# Reading an antibody interface on replication protein A

The target is a Schistocerca protein resembling the 70 kDa DNA-binding subunit of replication protein A, possibly just one domain of it.

Target sequence: MSTFPAAEYTPPQPKLKICPVAKLSPYREVWVIKARVENKTIQLISNQKGEWRLFSVKLVDESGEIKATAFNQVCDKFYGLITEGREYFISQCKLKPENKRYSEVNHDYQMTFTNQTIVIPVTSPGETFT

Starting antibody Fv: VH: QVQLKQSDAELVKPGASVKISCKASGYTFTEYGMHWVKQKPEQGLDWIGYIDPDDGYTKYNEKFKDKVTLTADKSSSTASMHLNSLTSEDSAVYFCKRERRKLDYWGQGTTLTVSS VL: DILMTQSHKFMSTSVGDRVSITCKASQDINNFLAWYQQKPGRSPKVLIYSATDRYTGVPDRFTGSGSGTDFTLTISNVQSEDLTDYFCQQSFEPPDTFGVGTKLELK

Modelled complex:
């Protein structure tokens, strides 16, 4: 598992207000959440249409929770970077309406990790996204 | 009870600007985003855009980005839509709608008539 | 933008009949489709969300079906208050887009 060294290079970024998880929606394109990872699972799904690897997590803050899923190559990219029980700044996931059939969370939307998704470990209590 | 009350009908001249307001009550205004929708007779509905009243973040349908400016005033719990450079194509009923697909709260609509 | 097509602008029916209103998406939108009813001079009222789920308080004579690109709103035992406008909406990705509507009128 690779380390994620925040100090080696941090490109300049505008400061963004942390968006409460409960307010995430596909209509807000620019957001950052600060969330703890819960219920990390990984699956290999095989059927007549092919094979898919995926992991899913629940991302939690004081406002609520949201399900997030990573597929195939994106799953491979992020699985080792995300540890259950740890807190992360997360941005640039794709939001879609929640699939009621498979939802265990109380949120109108769900997230999918993408190749553009940024995940940065929170290394200090009260750390802000910069 | 959740209520979205929109400003009265407007009759305006081409080239002018207008502000249509949507006052929210019955919930914490900053906790939900607000959508705006345009409806012309026989032409259906167009989604105009969205505003997050907590920090003023906006997303516009590309079709309306040069016509419309969305704002929100936390102190009065009022979302507003500004339309500029009015033409007859802007004559329509405009609705505000509180976000969340499982919650159905719409304003009563504001009729805008642009006429010489 | 995802185009939502309702092929019939007007449909004629009688009280007590069964009628089906169709909506077609220009791409696969899974089940991210809602059906609205709108009476003259009123704001839209959601009937169905997620293609098949009836909104709270909506009579069970309203049924949504379909997924992917082809969707249907079926009204069984049509009542006189049902003789109004119906349209679909996709929420799969912004911008939200709407069908132009189907007006249900007395035969």
């Amino acid at each position: 598992m690779s380390t994620f060294p925040a100090a080696e290079y941090t490109p300049p970024q505008p400061k963004l207000k942390i968006c409460p998880v409960a307010k995430l929606s596909p209509y807000r394109e620019v957001w950052v959440i600060k969330a703890r990872v819960e219920n990390k699972t990984i699956q290999l799904i095989s059927n007549q249409k092919g094979e898919w690897r995926l992991f899913s997590v629940k991302l939690v803050d004081e406002s609520g929770e949201i399900k997030a899923t990573a597929f195939n190559q994106v799953c491979d990219k992020f699985y080792g970077l995300i540890t259950e029980g740890r807190e992360y700044f997360i941005s640039q996931c794709k939001l879609k309406p929640e699939n009621k059939r498979y939802s265990e969370v109380n949120h109108d939307y769900q997230m999918t990790f993408t190749n553009q998704t940024i995940v940065i470990p929170v290394t200090s209590p009260g750390e802000t996204f910069t | 009870q959740v209520q979205l009350k929109q400003s009265d009908a407007e009759l305006v001249k081409p080239g002018a600007s207008v502000k249509i307001s949507c006052k929210a009550s019955g919930y914490t205004f900053t906790e939900y985003g607000m959508h705006w929708v345009k409806q012309k007779p026989e032409q259906g509905l167009d989604w105009i855009g969205y505003i997050d009243p907590d920090d003023g973040y906006t997303k516009y349908n590309e079709k309306f980005k040069d016509k419309v400016t969305l704002t929100a005033d936390k102190s009065s719990s009022t979302a507003s839509m500004h339309l500029n450079s009015l033409t007859s194509e802007d004559s329509a009923v405009y609705f505000c709608k509180r976000e969340r697909r499982k919650l159905d709260y719409w304003g009563q609509g504001t009729t805008l008539t642009v006429s010489s | 933008d995802i185009l939502m097509t309702q092929s019939h602008k007007f449909m004629s029916t009688s009280v007590g009949d069964r009628v089906s209103i169709t909506c077609k998406a220009s791409q696969d939108i899974n089940n991210f489709l809602a059906w609205y009813q709108q009476k003259p001079g009123r704001s839209p009222k959601v009937l169905i969300y997620s293609a098949t789920d009836r909104y709270t308080g909506v009579p069970d004579r309203f049924t949504g079906s379909g997924s992917g690109t082809d969707f249907t709103l079926t009204i069984s035992n049509v009542q006189s208050e049902d003789l109004t406008d119906y349209f679909c909406q996709q929420s799969f990705e912004p911008p939200d887009t709407f069908g132009v509507g189907t007006k249900l009128e007395l035969k």

The site is mostly loops: one stretch runs from helical Lys23 to Glu29, and another from Lys94 to Tyr109, with strand residues at both ends. Residues marked VH or VL are the antibody's, numbered sequentially along each chain; all others are the target's.

Every structure and outcome here comes from a model, untested by experiment. Each mutant is built on and compared with the best design so far, called the template.

## 1. VH Tyr32→Asn + VL Phe92→Asp

VH Tyr32 has no steady contact, and VL Phe92 only brushes Lys96 and Pro97. Is this mutant a downgrade?

Prediction: No, an upgrade, and it becomes the template.

VL Asp92 gains a salt bridge and a backbone hydrogen bond to Lys96, while VH Asn32 grazes Lys23. VH Glu99 also engages Ser25 and Tyr109. The new charge pair plausibly helps, though neither mutation is tried alone.

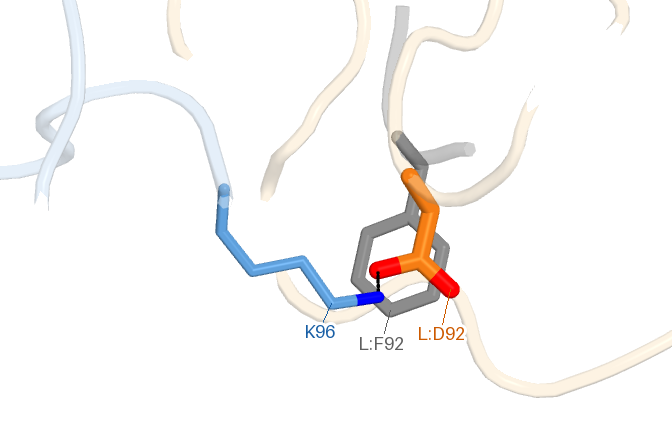
VL Phe92→Asp beside Lys96, with the old side chain gray, the new one orange and target residues blue. Here and below, any dashes link polar atoms that lie close in one sampled model; only those that persist from model to model count as bonds in the text.

## 2. VH Glu99→Asp + VL Ser91→Ile

In CDR-H3, VH Glu99 hydrogen-bonds to Ser25 and Tyr109; VL Ser91 skims Pro97. Could this pair boost binding?

Prediction: No, binding likely stays level. The template stands.

The shorter VH Asp99 reaches only Tyr109, while VL Ile91 packs against Pro97. Loss and gain may cancel.

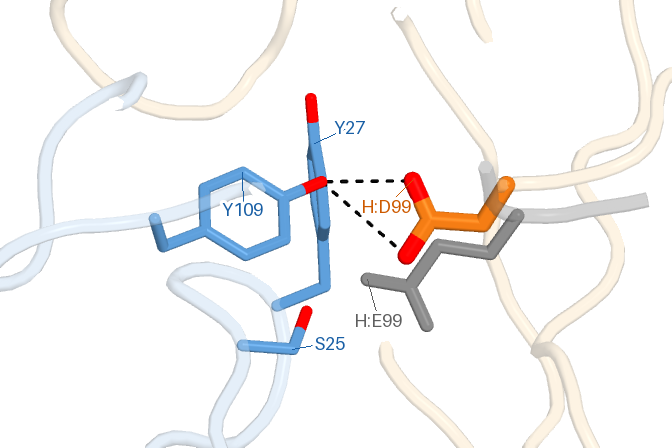
VH Glu99→Asp with Ser25, Tyr27 and Tyr109.

## 3. VH Arg100→Lys + VL Ser50→Gln

VH Arg100 pairs with Asp108, and VL Ser50 brushes Glu98 and Asn99. Should we expect affinity to rise or fall?

Prediction: Neither, so we keep the template.

VH Lys100 preserves the salt bridge, suggesting that either positive side chain serves. VL Gln50 bonds to the Glu98 backbone without evident benefit.

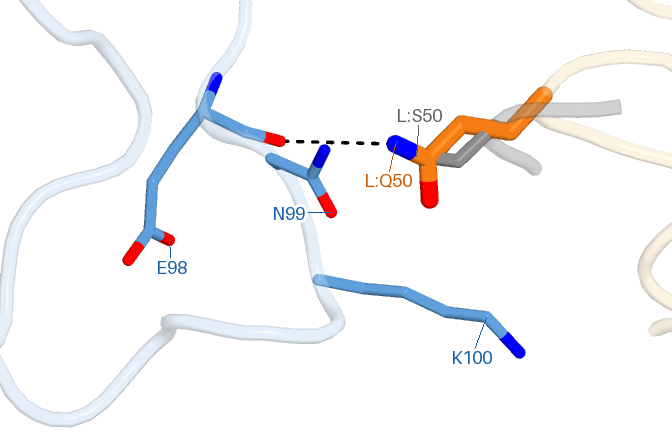
VL Ser50→Gln with Glu98, Asn99 and Lys100.

## 4. VH Tyr50→Trp + VH Lys59→Arg

In CDR-H2, VH Tyr50 rests on Tyr27, and VH Lys59 pairs with Glu29. Does the grip weaken or strengthen?

Prediction: It strengthens, giving a new template.

VH Trp50 spreads across Ser25, Tyr27 and Arg28. VH Arg59 keeps the salt bridge, adding Tyr27 packing and a bond to the Pro26 backbone. The larger side chains probably cover this loop more fully.

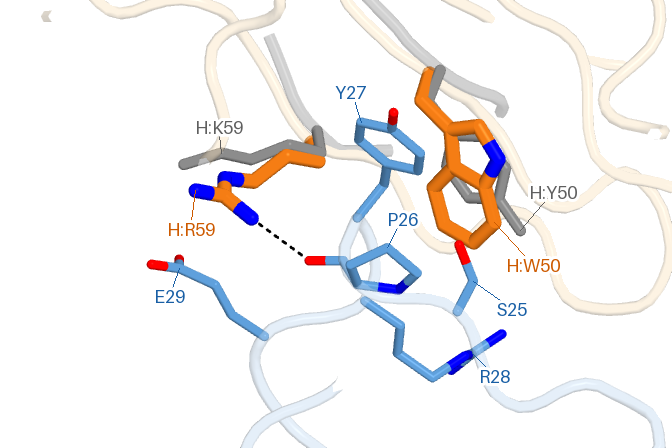
VH Tyr50→Trp + VH Lys59→Arg along the loop from Ser25 to Glu29.

## 5. VH Tyr57→Phe + VL Phe32→Met

VH Tyr57 packs against Arg28 and bonds to the backbone of Glu29 and Val30. VL Phe32 covers Lys96, Pro97 and Asn99. Would you call this a downgrade?

Prediction: Yes, a downgrade, and it is dropped.

Lacking a hydroxyl, VH Phe57 retains only the packing, and VL Met32 touches only Pro97. Either loss could be responsible.

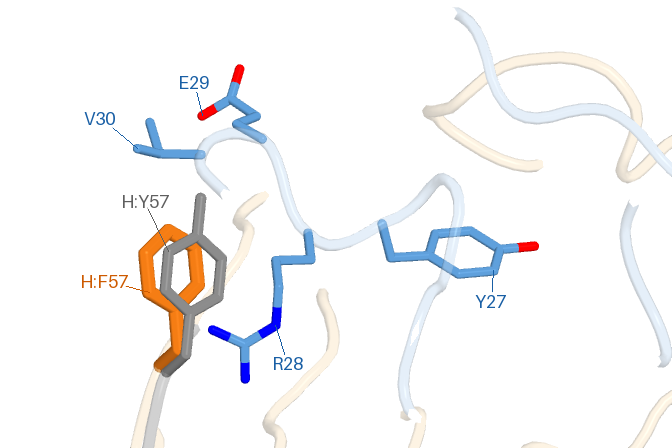
VH Tyr57→Phe beside residues Tyr27 to Val30.

## 6. VH Tyr57→Thr + VL Asp53→Thr

VH Tyr57 again starts against Arg28, Glu29 and Val30; VL Asp53 has no steady partner. Could these threonines improve binding?

Prediction: Yes, they likely do, and this becomes the template.

VH Thr57 hydrogen-bonds to Arg28, and VL Thr53 packs against Arg101. The tyrosine's backbone bonds thus appear dispensable, at least with these new contacts in place.

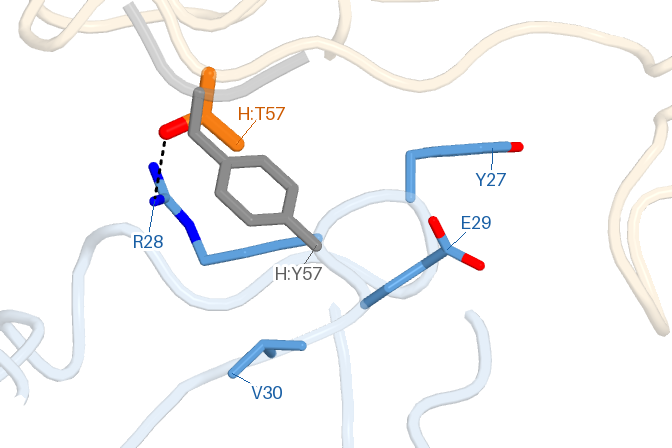
VH Tyr57→Thr beside residues Tyr27 to Val30.

## 7. VH Arg101→Asn + VL Tyr49→His

VH Arg101 lies against Pro97, while framework VL Tyr49 grazes the target's Arg101. Is the pair expected to enhance or reduce affinity?

Prediction: Neither; the template stays.

VH Asn101 adds bonds to the backbone of Glu98 and Asp108, and VL His49 makes no steady contact. Losses nearby, including VL Phe32 against Asn99, may offset the gain.

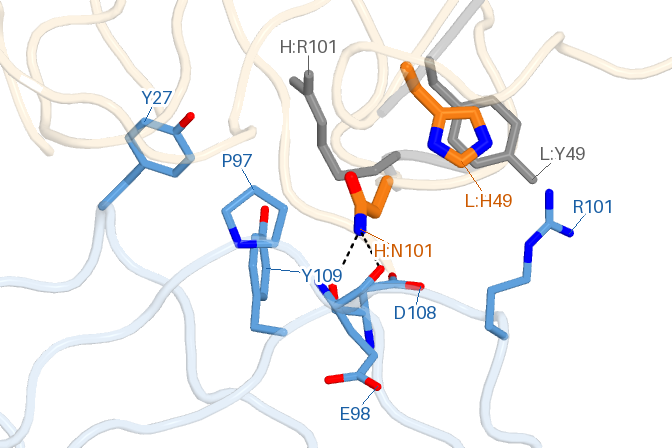
VH Arg101→Asn + VL Tyr49→His with Tyr27, Pro97, Glu98, Arg101, Asp108 and Tyr109.

## 8. VH Asp52→Asn + VL Asp92→Ser

VH Asp52 forms salt bridges with Lys23 and Arg28, as VL Asp92 does with Lys96. What happens to the grip?

Prediction: It weakens, so the mutant is set aside.

VH Asn52 scarcely reaches its partners, while VL Ser92 holds Lys96 through hydrogen bonds alone. VL Glu93 picks up Lys96, but apparently cannot make up for two lost charges.

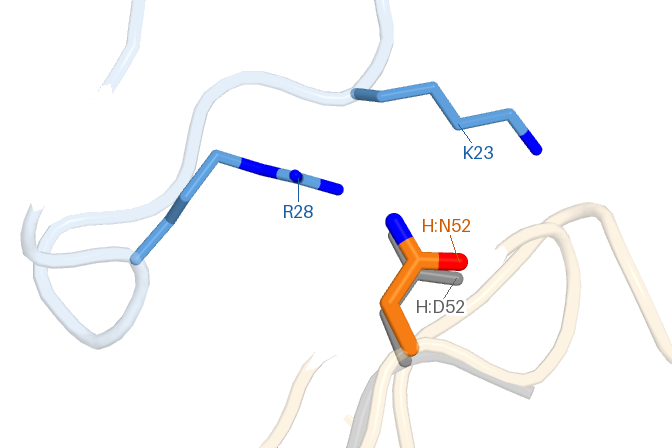
VH Asp52→Asn with Lys23 and Arg28.

## 9. VL Asp92→His + VL Asp96→Arg

In CDR-L3, VL Asp92 pairs with Lys96, and VL Asp96 bonds to and packs against Tyr27. Is this a step down?

Prediction: Yes, a step down; the template stays.

Both replacements still hydrogen-bond to their partners, but the salt bridge is gone. Making this loop more positive probably suits a lysine-rich site poorly.

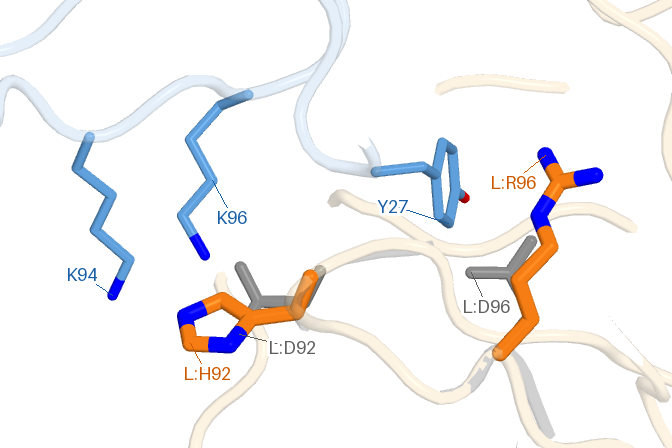
VL Asp92→His + VL Asp96→Arg with Tyr27, Lys94 and Lys96.

## 10. VH Glu99→Tyr + VL Pro94→Arg

VH Glu99 links Ser25 and Tyr109, and VL Pro94 nestles against Pro26 and Tyr27. Might these mutations boost binding?

Prediction: No, they likely reduce it sharply. The mutant is dropped.

No reliable bound arrangement emerges, so there are no contacts to interpret. Crowding by the larger side chains is only a guess.

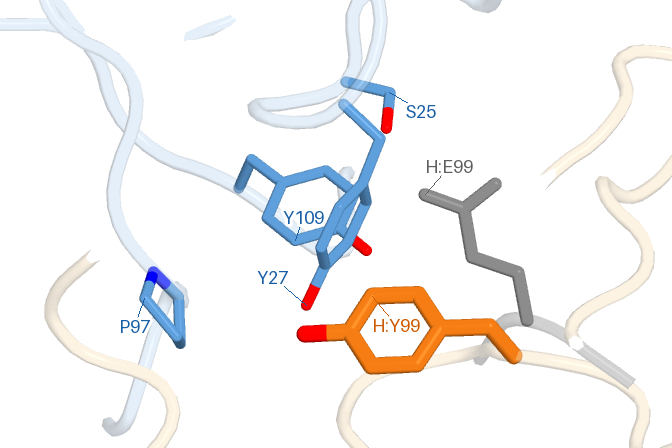
VH Glu99→Tyr, overlaid on the template's pose, with Ser25, Tyr27, Pro97 and Tyr109.

## 11. VL Asn31→Tyr + VL Pro94→Val

VL Asn31 hydrogen-bonds to Asn99, and VL Pro94 touches Pro26 and Tyr27. Which way should affinity move?

Prediction: Neither way, leaving the template in place.

VL Tyr31 packs against Asn99 and bonds to Gln110. VL Val94 keeps both of proline's contacts, suggesting that a compact nonpolar group suffices.

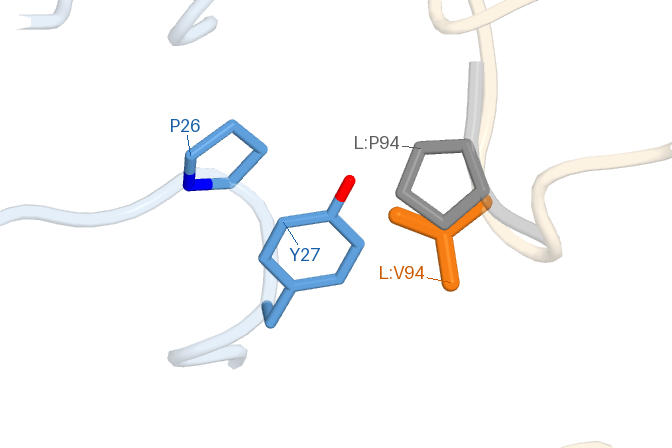
VL Pro94→Val with Pro26 and Tyr27.

## 12. VH Asp52→Arg + VL Pro94→Thr

VH Asp52 bridges Lys23 and Arg28, while VL Pro94 sits against Pro26 and Tyr27. Is the hold tighter or looser?

Prediction: Far looser, and we keep the template.

VH Arg52 puts positive charge beside two positive residues, and VL Thr94 nearly loses contact. Hydrogen bonds from VH Thr30, Thr57 and Arg59 also vanish. Repulsion is a likely contributor.

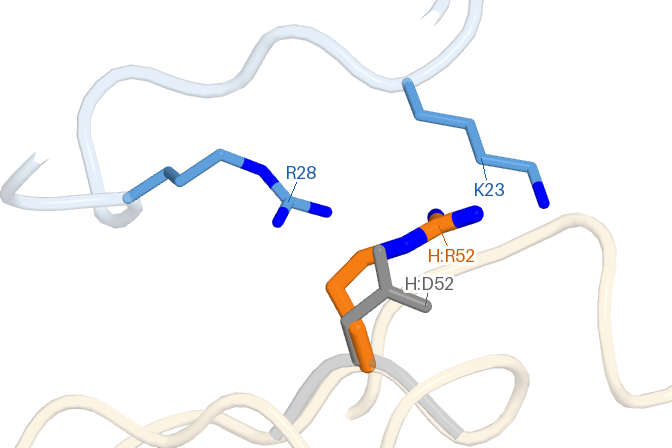
VH Asp52→Arg with Lys23 and Arg28.

## 13. VL Phe32→Tyr + VL Asp92→Glu

VL Phe32 spans Lys96, Pro97 and Asn99, and VL Asp92 holds Lys96. Should this count as a downgrade?

Prediction: No, essentially a lateral move. The template remains.

VL Tyr32 keeps the same packing. VL Glu92 pairs with both Lys94 and Lys96 but loses the backbone bond. Retaining the ring and the charge seems sufficient.

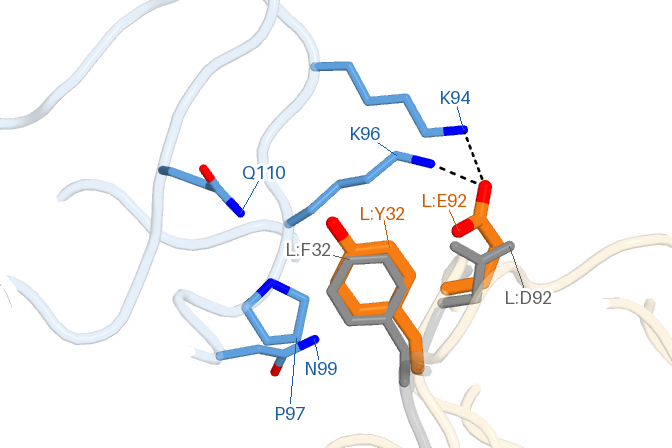
VL Phe32→Tyr + VL Asp92→Glu with Lys94, Lys96, Pro97, Asn99 and Gln110.

## 14. VL Pro94→Lys + VL Asp96→Phe

Both original residues pack against Tyr27; VL Pro94 also meets Pro26, and VL Asp96 hydrogen-bonds to the tyrosine. Could binding improve?

Prediction: No, it likely falls steeply. The mutant is discarded.

VL Lys94 bonds to the Pro26 backbone, but VL Phe96 cannot hydrogen-bond to Tyr27. VH Thr57 and Arg59 lose bonds too, hinting that the whole loop is seated less well.

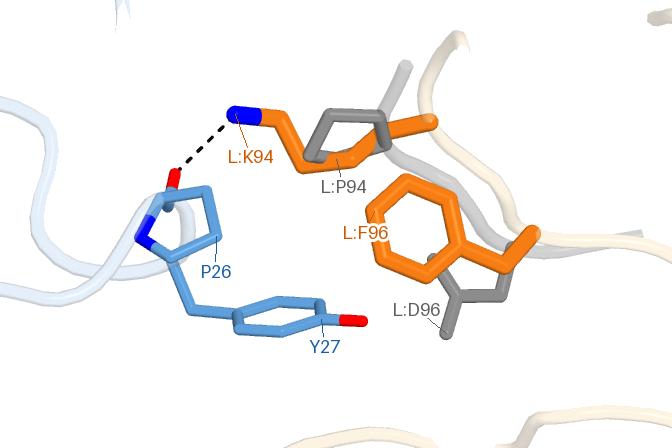
VL Pro94→Lys + VL Asp96→Phe with Pro26 and Tyr27.

## 15. VH Arg59→Lys + VL Ser50→Arg

VH Arg59 contacts Pro26, Tyr27 and Glu29, while VL Ser50 skims Asn99. Do you expect affinity to be enhanced or reduced?

Prediction: Neither, so the template stands.

VH Lys59 loses the Pro26 bond but keeps the salt bridge. VL Arg50 pairs with Glu98 and packs from Asn99 to Arg101, yet brings no net gain.

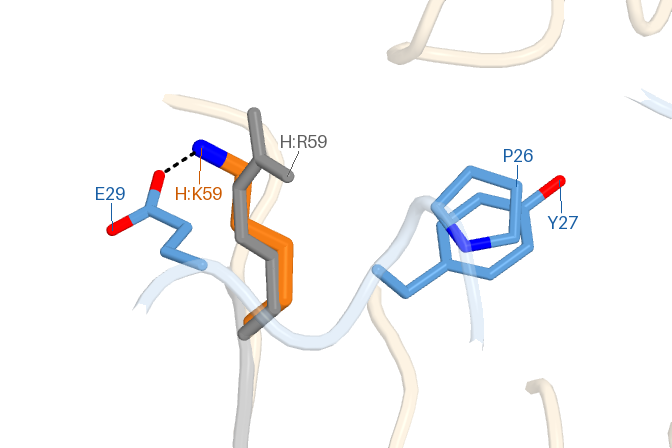
VH Arg59→Lys with Pro26, Tyr27 and Glu29.

## 16. VH Trp50→Phe + VH Asp52→Gln

VH Trp50 covers Tyr27 and Arg28, and VH Asp52 pairs with Lys23 and Arg28. How does the grip respond?

Prediction: It weakens greatly, and the mutant is dropped.

VH Phe50 reaches only Tyr27, and VH Gln52 merely packs against Arg28. Every mutant lacking VH Asp52 has fared worse, which implicates its charge, though each carries a second mutation.

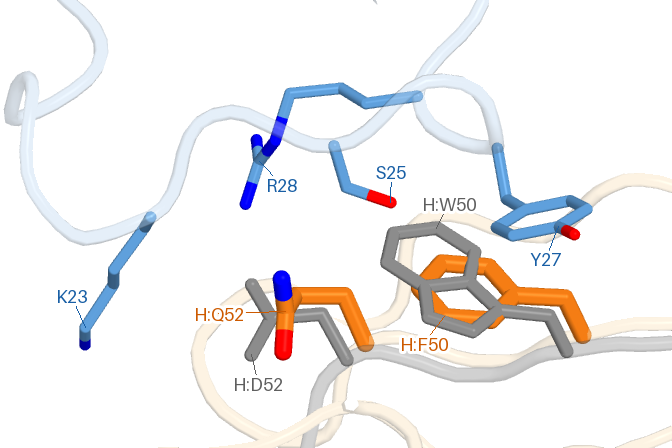
VH Trp50→Phe + VH Asp52→Gln with Lys23, Ser25, Tyr27 and Arg28.

## 17. VH Arg59→Lys + VL Tyr49→Lys

VH Arg59 touches Pro26, Tyr27 and Glu29; VL Tyr49 brushes Arg101. Is this a downgrade?

Prediction: No, about level. The template is retained.

VH Lys59 again keeps Tyr27 and Glu29, and VL Lys49 finds no steady partner. Lysine's repeated adequacy hints that VH Trp50 mattered more in mutant 4.

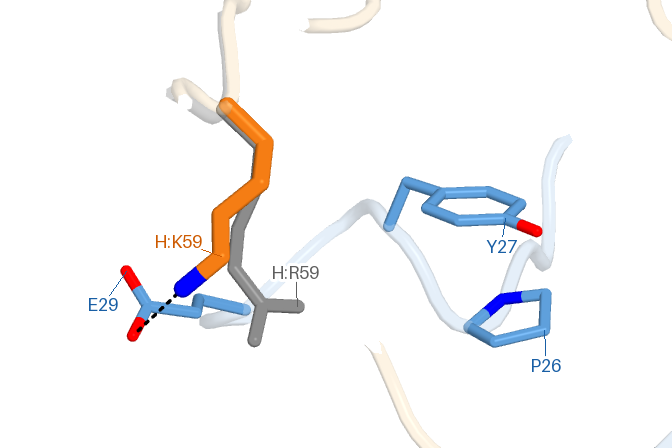
VH Arg59→Lys beside Pro26, Tyr27 and Glu29.

## What the target wants

The best design is mutant 6, which also inherits the mutations of mutants 1 and 4. It is predicted to bind far better than the start, with a confidently modelled interface.

Final sequence: VH: QVQLKQSDAELVKPGASVKISCKASGYTFTENGMHWVKQKPEQGLDWIGWIDPDDGTTRYNEKFKDKVTLTADKSSSTASMHLNSLTSEDSAVYFCKRERRKLDYWGQGTTLTVSS VL: DILMTQSHKFMSTSVGDRVSITCKASQDINNFLAWYQQKPGRSPKVLIYSATTRYTGVPDRFTGSGSGTDFTLTISNVQSEDLTDYFCQQSDEPPDTFGVGTKLELK

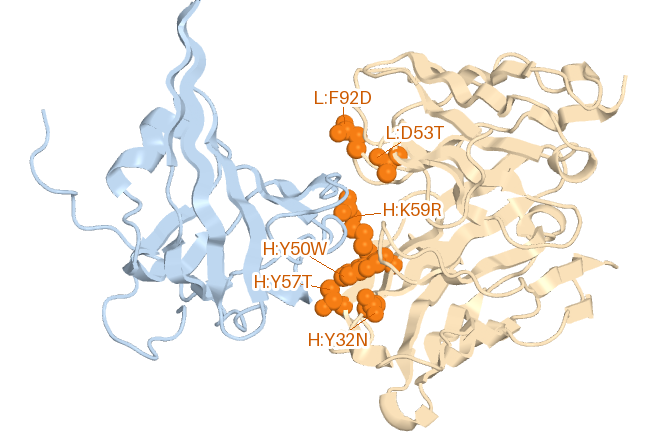
The final complex, with the target pale blue, the binder pale orange and side chains that differ from the start as orange spheres.

The predictions favor acids facing the target's basic residues: Asp at VH 52 for Lys23 and Arg28, supported by VH Asp54 and Asp55, and Asp or Glu at VL 92 for Lys96. Arg or Lys serves at VH 59 and VH 100, opposite Glu29 and Asp108.

Around Tyr27, framed by VH His35 and Trp47, they favor Trp at VH 50, Pro or Val at VL 94, and Asp at VL 96. Elsewhere they favor an aromatic ring at VL 32, Glu or Asp at VH 99, and threonines at VH 57 and VL 53.

They argue against neutralizing or reversing VH Asp52, adding positive charge to CDR-L3, or placing a bulky ring at VH 99. Because mutations come in pairs, all these preferences remain inferences.